User: The target is a bacterial pyridoxamine 5'-phosphate oxidase N-terminal domain-containing protein.

Target sequence: MEITDVQKFLADNHRGVLVTRKRDGWPQITLVTPVIDAQGRVIITSRGTTYKLKNIRRDPRVSMLVMGEEFSGSKYVQLHGTAEIISQPEAMDLLIYWQRQVKGEHPNWDEHRETMKKEQRVVIRINIEKVGPNKRG

Starting minibinder: QDDEEFEEVADDVLDYAKPFLQSARSREEYEAAMRHVRAAAELMFALSGLSEADRERIRAAVRRLFRQ

Structure prediction before any mutation:
Amino acid sequence: MEITDVQKFLADNHRGVLVTRKRDGWPQITLVTPVIDAQGRVIITSRGTTYKLKNIRRDPRVSMLVMGEEFSGSKYVQLHGTAEIISQPEAMDLLIYWQRQVKGEHPNWDEHRETMKKEQRVVIRINIEKVGPNKRG
Amino acid sequence: QDDEEFEEVADDVLDYAKPFLQSARSREEYEAAMRHVRAAAELMFALSGLSEADRERIRAAVRRLFRQ
């Protein structure tokens, strides 16, 4: 399985589980909604104060499982890579991109931007370095 | 350690749920979003050592996200 196969899977499948590393070396396993950008990088969002952000700032190596049909479904991909945290104001265009990919056009983008500012939302962008094992279905 | 696990799971579930529930504009959208979020939360609860009381505290917090 190639990185491009995983990128294609992420175009239509957004049920993700992110693995980050806690200070003691044990994993934190968290829920995410990943989308793929035009350059094949993974985009997820987070409030500015989550535990996963603290872990990524300490150690940017992450893993993700993305499932196809349901969280108990038979199709999945795994990816591994390096995460970068993009904060506002630079994150705002990516936060809007994420919202459009997941929910479609927002009825009031100005209101949405204000909500993102109030929540101090950031983007976690992952460069995919390795993939697999995967299950195609 | 138990308090830390509660905070981690609550932080995770609430952060995951917010974009789906706060953007719901109708009862139909809310119910669809809640089905999705509930399935994900129950996975995290099953992977945790949280008590049923703690799980219900998080479920209640998730339900409050709809209005905000």

Model: All structures and outcomes here come from computational predictions assessed at the interface, not from measurements.

User: What does D12S/K18Q/M44L/Q68F do to the binder?

Model: Predicted affinity rises, making this the running best. Ser12 keeps Asp12's contact with target Thr30 but loses the packing and backbone hydrogen bond at Leu31. Leu44 lies against target Ile29, Thr30 and Leu31, where methionine reached only Leu31. Gln18 removes a positive charge near target Arg47, along with a salt bridge to Glu119. Position 68 makes no lasting contact either way. No single mutation can take the credit.

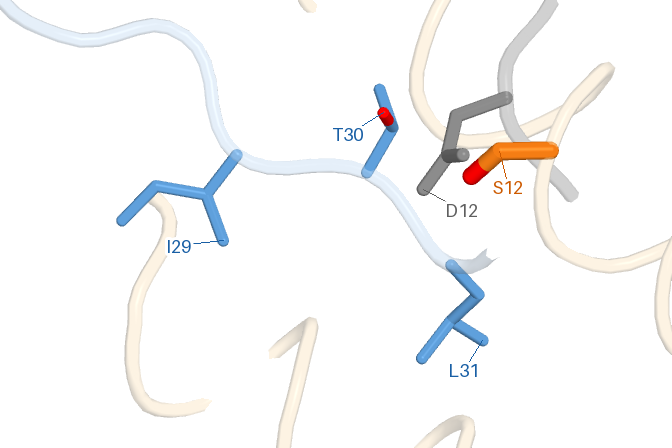
D12S beside target Ile29, Thr30 and Leu31, with the old side chain gray, the new one orange and target residues blue. Here and below, any dashes link polar atoms that lie close in one sampled model; only those that persist from model to model count as bonds in the text.

User: What about S12H?

Model: It scores below the running best. Ser12 rests against target Thr30, whereas the histidine variant cannot be placed reliably. The ring may be too bulky beside this strand, so serine stays.

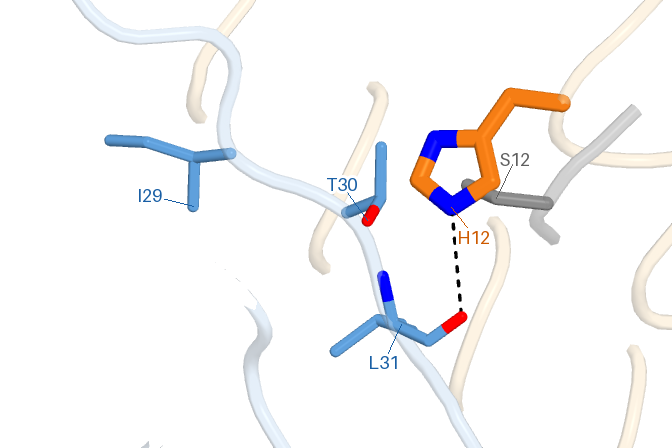
S12H with target Ile29, Thr30 and Leu31.

User: And E5S/D15Q/P19I/L44W?

Model: Predicted affinity falls sharply, and no dependable binding arrangement emerges. Glutamine lacks the charge for Asp15's salt bridge to target Arg121, and tryptophan may crowd the target strand where Leu44 fits, but the four effects cannot be separated.

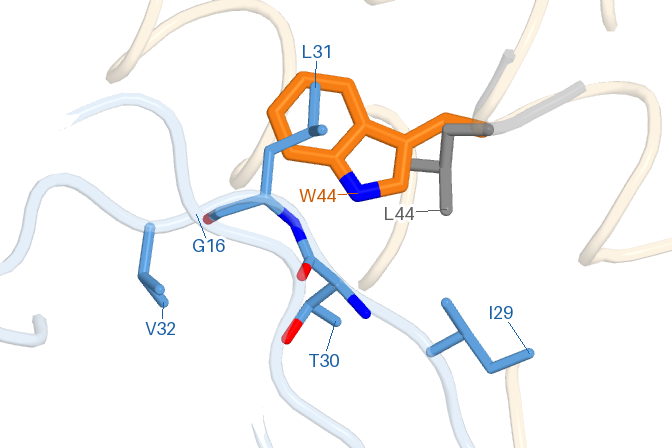
L44W overlaid on the earlier pose, with target Gly16 and Ile29 through Val32.

User: How does E4W fare?

Model: It scores about level with the running best and is not kept. Early in the first helix, Glu4 touches target Tyr51, and tryptophan also reaches Lys22 and Gln28. Other binder residues gain contact with target Phe71, yet the extra packing brings no clear benefit.

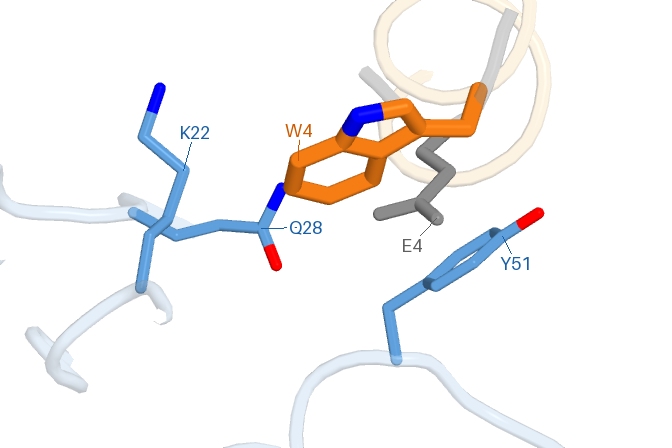
E4W with target Lys22, Gln28 and Tyr51.

User: What happens with S23D?

Model: The modelled interaction gets stronger, and Asp23 is carried forward. In the loop between the binder's helices, serine only grazes target Lys103, while aspartate hydrogen-bonds to target His112. Binder Pro19 also gains a backbone hydrogen bond to Lys103. A negative charge plausibly suits this neighborhood.

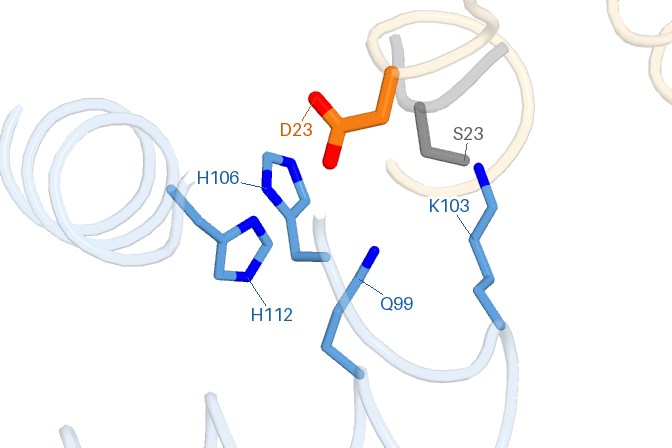
S23D with target Gln99, Lys103, His106 and His112, the old binder overlaid on the new pose.

User: And P19E?

Model: Predicted affinity falls, so proline stays. Glutamate keeps the contacts with target Trp98 and Lys103, adding a hydrogen bond to Thr45 and a salt bridge to Arg121. However, binder Phe20 loses its packing against target Val102. That loss, or the cost of partly burying a charge, may outweigh the new bonds.

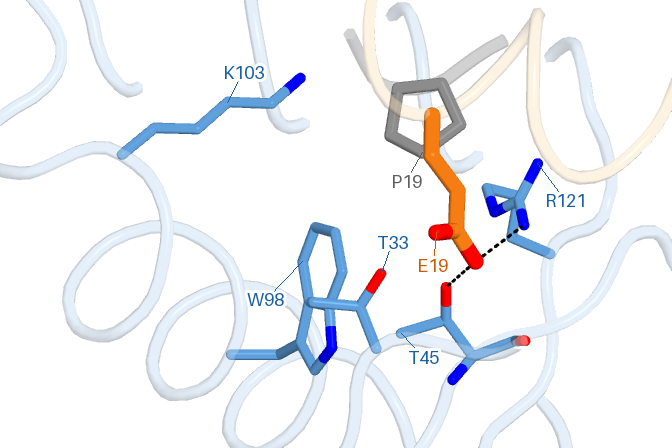
P19E with target Thr33, Thr45, Trp98, Lys103 and Arg121.

User: What does A40S do?

Model: This step scores above the running best and replaces it. On the second helix, Ala40 only brushes target Leu31, whereas serine settles against it. No new hydrogen bond appears, so a closer fit may be the reason.

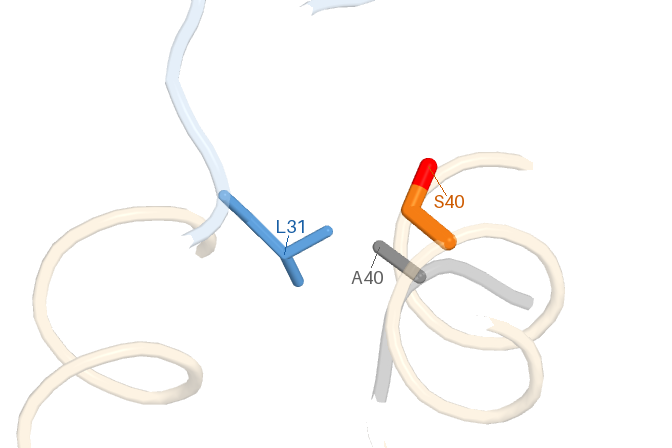
A40S beside target Leu31.

User: How about D11E?

Model: Predicted affinity rises, and Glu11 is kept. Both acids lie against target Thr50 and Tyr51 and hydrogen-bond to the Tyr51 backbone, while binder Asp15 loses its contact with Thr50. The longer side chain may reach more comfortably from the first helix, but the contacts do not explain the gain.

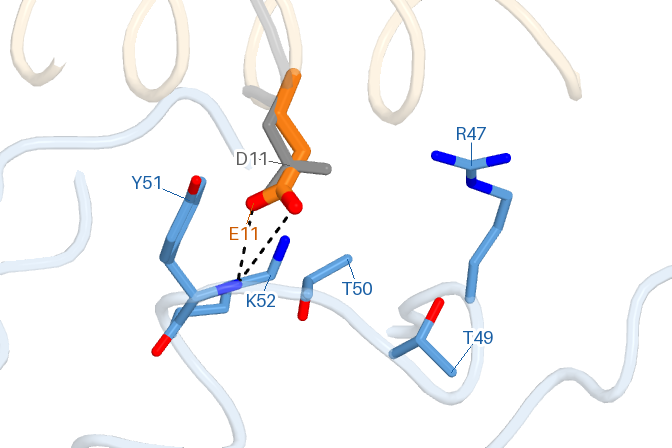
D11E with target Arg47 and Thr49 through Lys52.

User: And E7R?

Model: The modelled interaction gets weaker. Glu7 packs against target Tyr51 and hydrogen-bonds to it, while arginine hardly meets it. Binder Glu11 also loses its hold on Tyr51, and new contacts there from binder Glu4 and Glu8 apparently do not compensate.

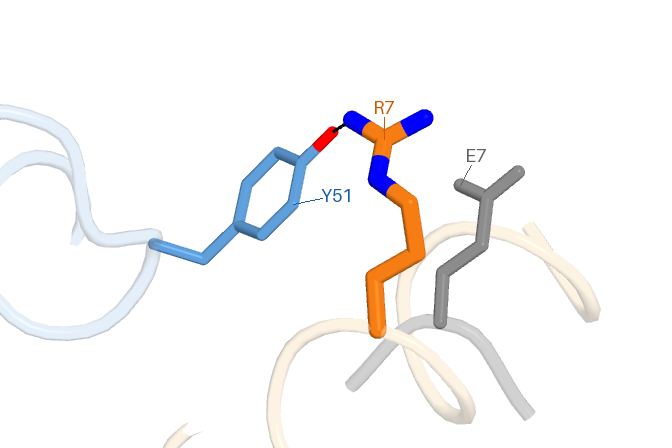
E7R beside target Tyr51.

User: What comes of A41K?

Model: It scores far below the running best. Either side chain on the second helix only skims target Leu31. Elsewhere, binder Glu8, Gln18 and Arg25 lose contacts with target Lys22, Arg121 and Pro107, respectively, although Asp23 gains a salt bridge to target Lys103. The harm seems indirect.

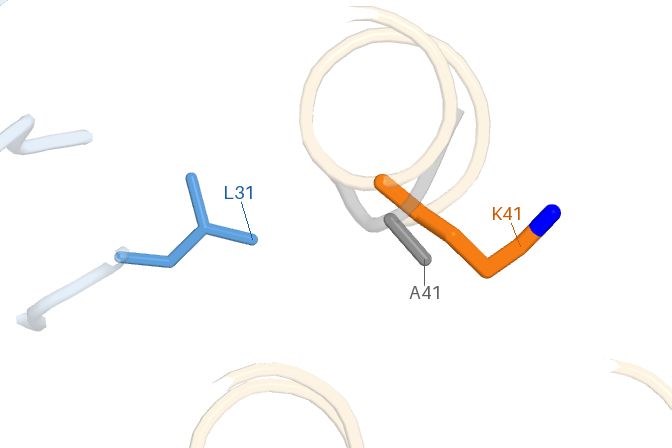
A41K beside target Leu31.

User: What does P19E do now that the binder has Ser40 and Glu11?

Model: Predicted affinity falls steeply. Glutamate adds bonds to target Thr33, Thr45 and Arg121, but binder Phe20 again leaves target Val102. Target Lys103 also trades its salt bridge with binder Glu29 for one with Asp23. In both backgrounds, extra polar bonds seem a poor exchange for the fit proline allows.

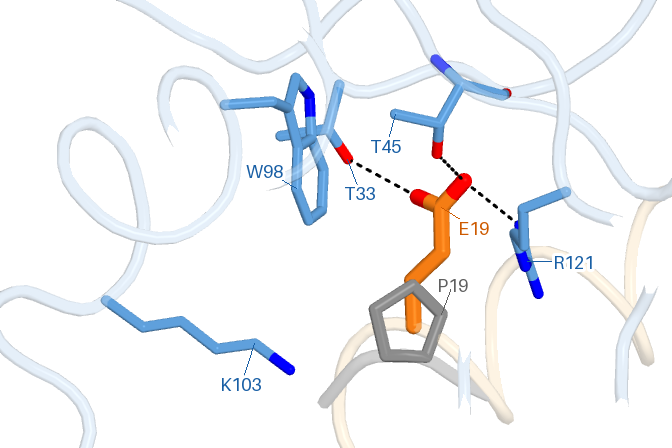
P19E among target Thr33, Thr45, Trp98, Lys103 and Arg121.

User: And P19W?

Model: The modelled interaction gets much weaker. Tryptophan retains proline's contacts and adds packing against target Lys103, but the binder shifts. Its Glu8 loses the salt bridge to target Lys22, and its Glu11 lets go of target Tyr51. The large ring may fit only by displacing the first helix.

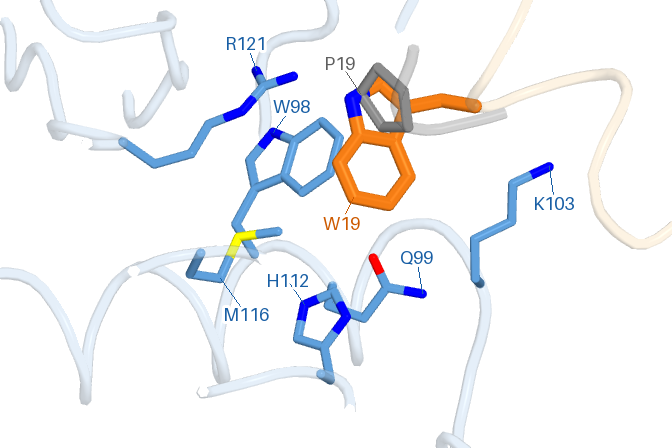
P19W with target residues including Trp98, Lys103 and His112.

User: What about E11Y/Y16I/F20G/L43V?

Model: This step scores far below the running best, and the binder's placement becomes uncertain. It replaces Glu11, which bonds to target Tyr51, and shrinks side chains that cover target Leu31, Val32, Thr33, Val102 and Met67. Lost packing is a plausible cause, though no mutation is isolated.

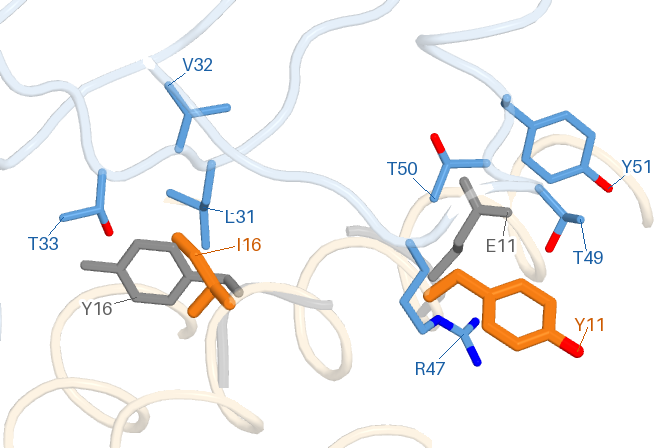
Y16I and E11Y overlaid on the earlier pose, with target residues including Leu31, Val32, Thr50 and Tyr51.

User: How does D23K fare?

Model: Predicted affinity falls a long way. In the running best, Asp23 now only grazes target Thr115, and lysine similarly grazes Val102. The binder shifts, however, breaking the bonds from its Glu8 and Glu11 to target Lys22 and Tyr51. Repulsion from target Lys103 could contribute, consistent with aspartate's earlier advantage over serine.

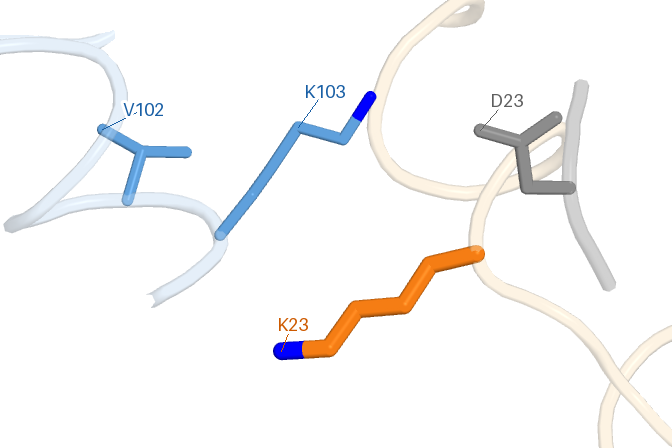
D23K with target Val102 and Lys103, the old binder overlaid on the new pose.

User: And A41R?

Model: The modelled interaction gets weaker. Like alanine, arginine scarcely reaches target Leu31. Binder Gln18 trades target Glu119 and Arg121 for Arg47, and binder Arg25 leaves target Pro107. Both long, positive side chains tried here appear to disturb distant contacts.

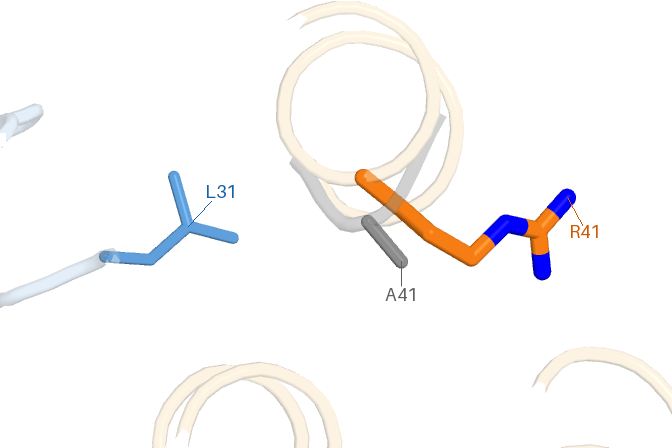
A41R beside target Leu31.

User: What does E11R/P19D/Q22T/L43K do?

Model: It scores far below the running best. The binder shifts, and Arg11 gives up target Thr50 and Tyr51 to sit beside the like-charged Arg47. Lys43 loses leucine's packing against target Met67, Asp19 forms a salt bridge with target Lys103, and position 22 stays peripheral. Repulsion and lost packing may both matter, but their shares are unknown.

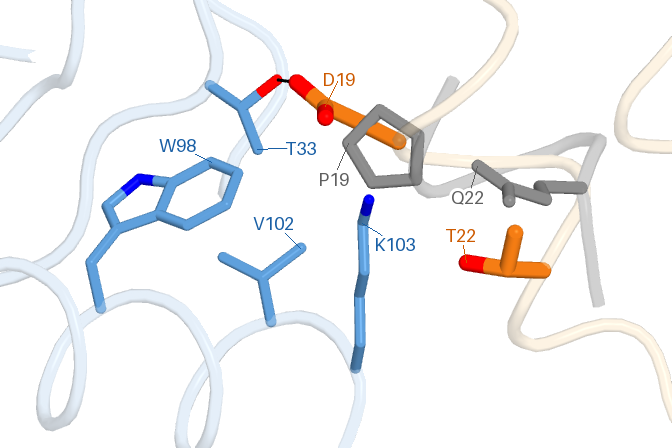
P19D and Q22T with target Thr33, Trp98, Val102 and Lys103, the old binder overlaid on the new pose.

User: And E7I/Y16S/R25L/S40I?

Model: Predicted affinity falls heavily, with no trustworthy placement of the binder. In the running best, Glu7 bonds to target Tyr51, Arg25 rests on target Pro107, and Tyr16 and Ser40 both meet target Leu31. All change together, so the cause cannot be pinned on one.

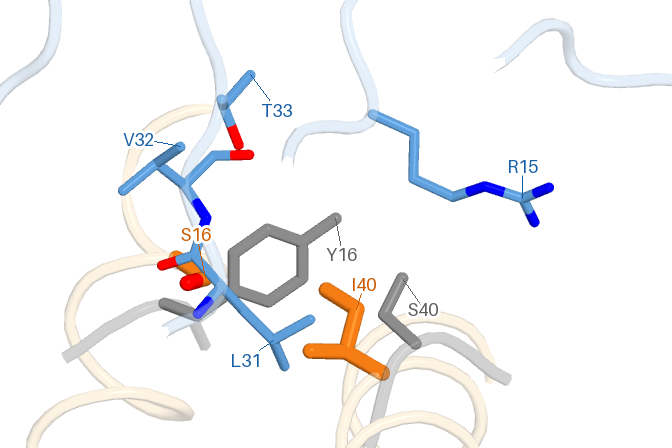
S40I and Y16S overlaid on the earlier pose, with target Arg15, Leu31, Val32 and Thr33.

User: Which design is best overall?

Model: The one carrying D11E/D12S/K18Q/S23D/A40S/M44L/Q68F, which scores far above the start and has a confidently predicted interface.

Its sequence: QDDEEFEEVAESVLDYAQPFLQDARSREEYEAAMRHVRASAELLFALSGLSEADRERIRAAVRRLFRF

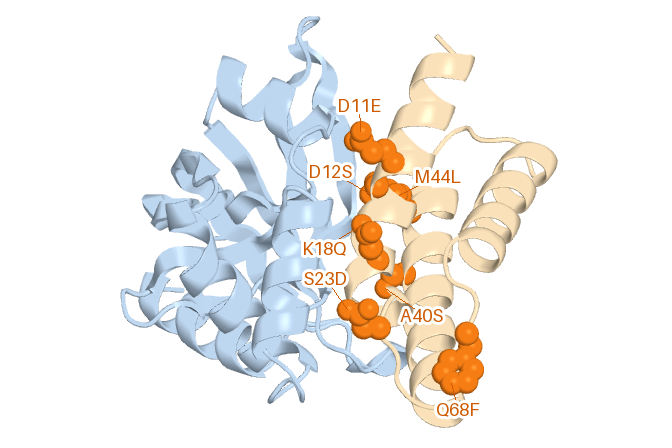
The final complex, with the target pale blue, the binder pale orange and side chains that differ from the start as orange spheres.

User: What does this target want from a binder?

Model: The predictions favor an acidic face on the first helix. Binder Glu7 and Glu11 hydrogen-bond to target Tyr51, Glu8 pairs with target Lys22, and Asp15 pairs with target Arg47, Lys52 and Arg121. Nearby, the binder's neutral Gln18 bonds to target Glu119 and Arg121.

They also favor close packing, with binder Tyr16, Ser40 and Leu44 around target Leu31, Phe20 against target Thr33 and Val102, Leu43 against target Met67, and Pro19 against target Trp98. A small serine suits binder position 12, and aspartate suits loop position 23.

They disfavor positive charges at binder positions 7, 23 and 41, histidine at 12, and glutamate or tryptophan at 19. Added contacts alone do not ensure higher predicted affinity, especially when existing ones at target Tyr51 or Val102 are lost.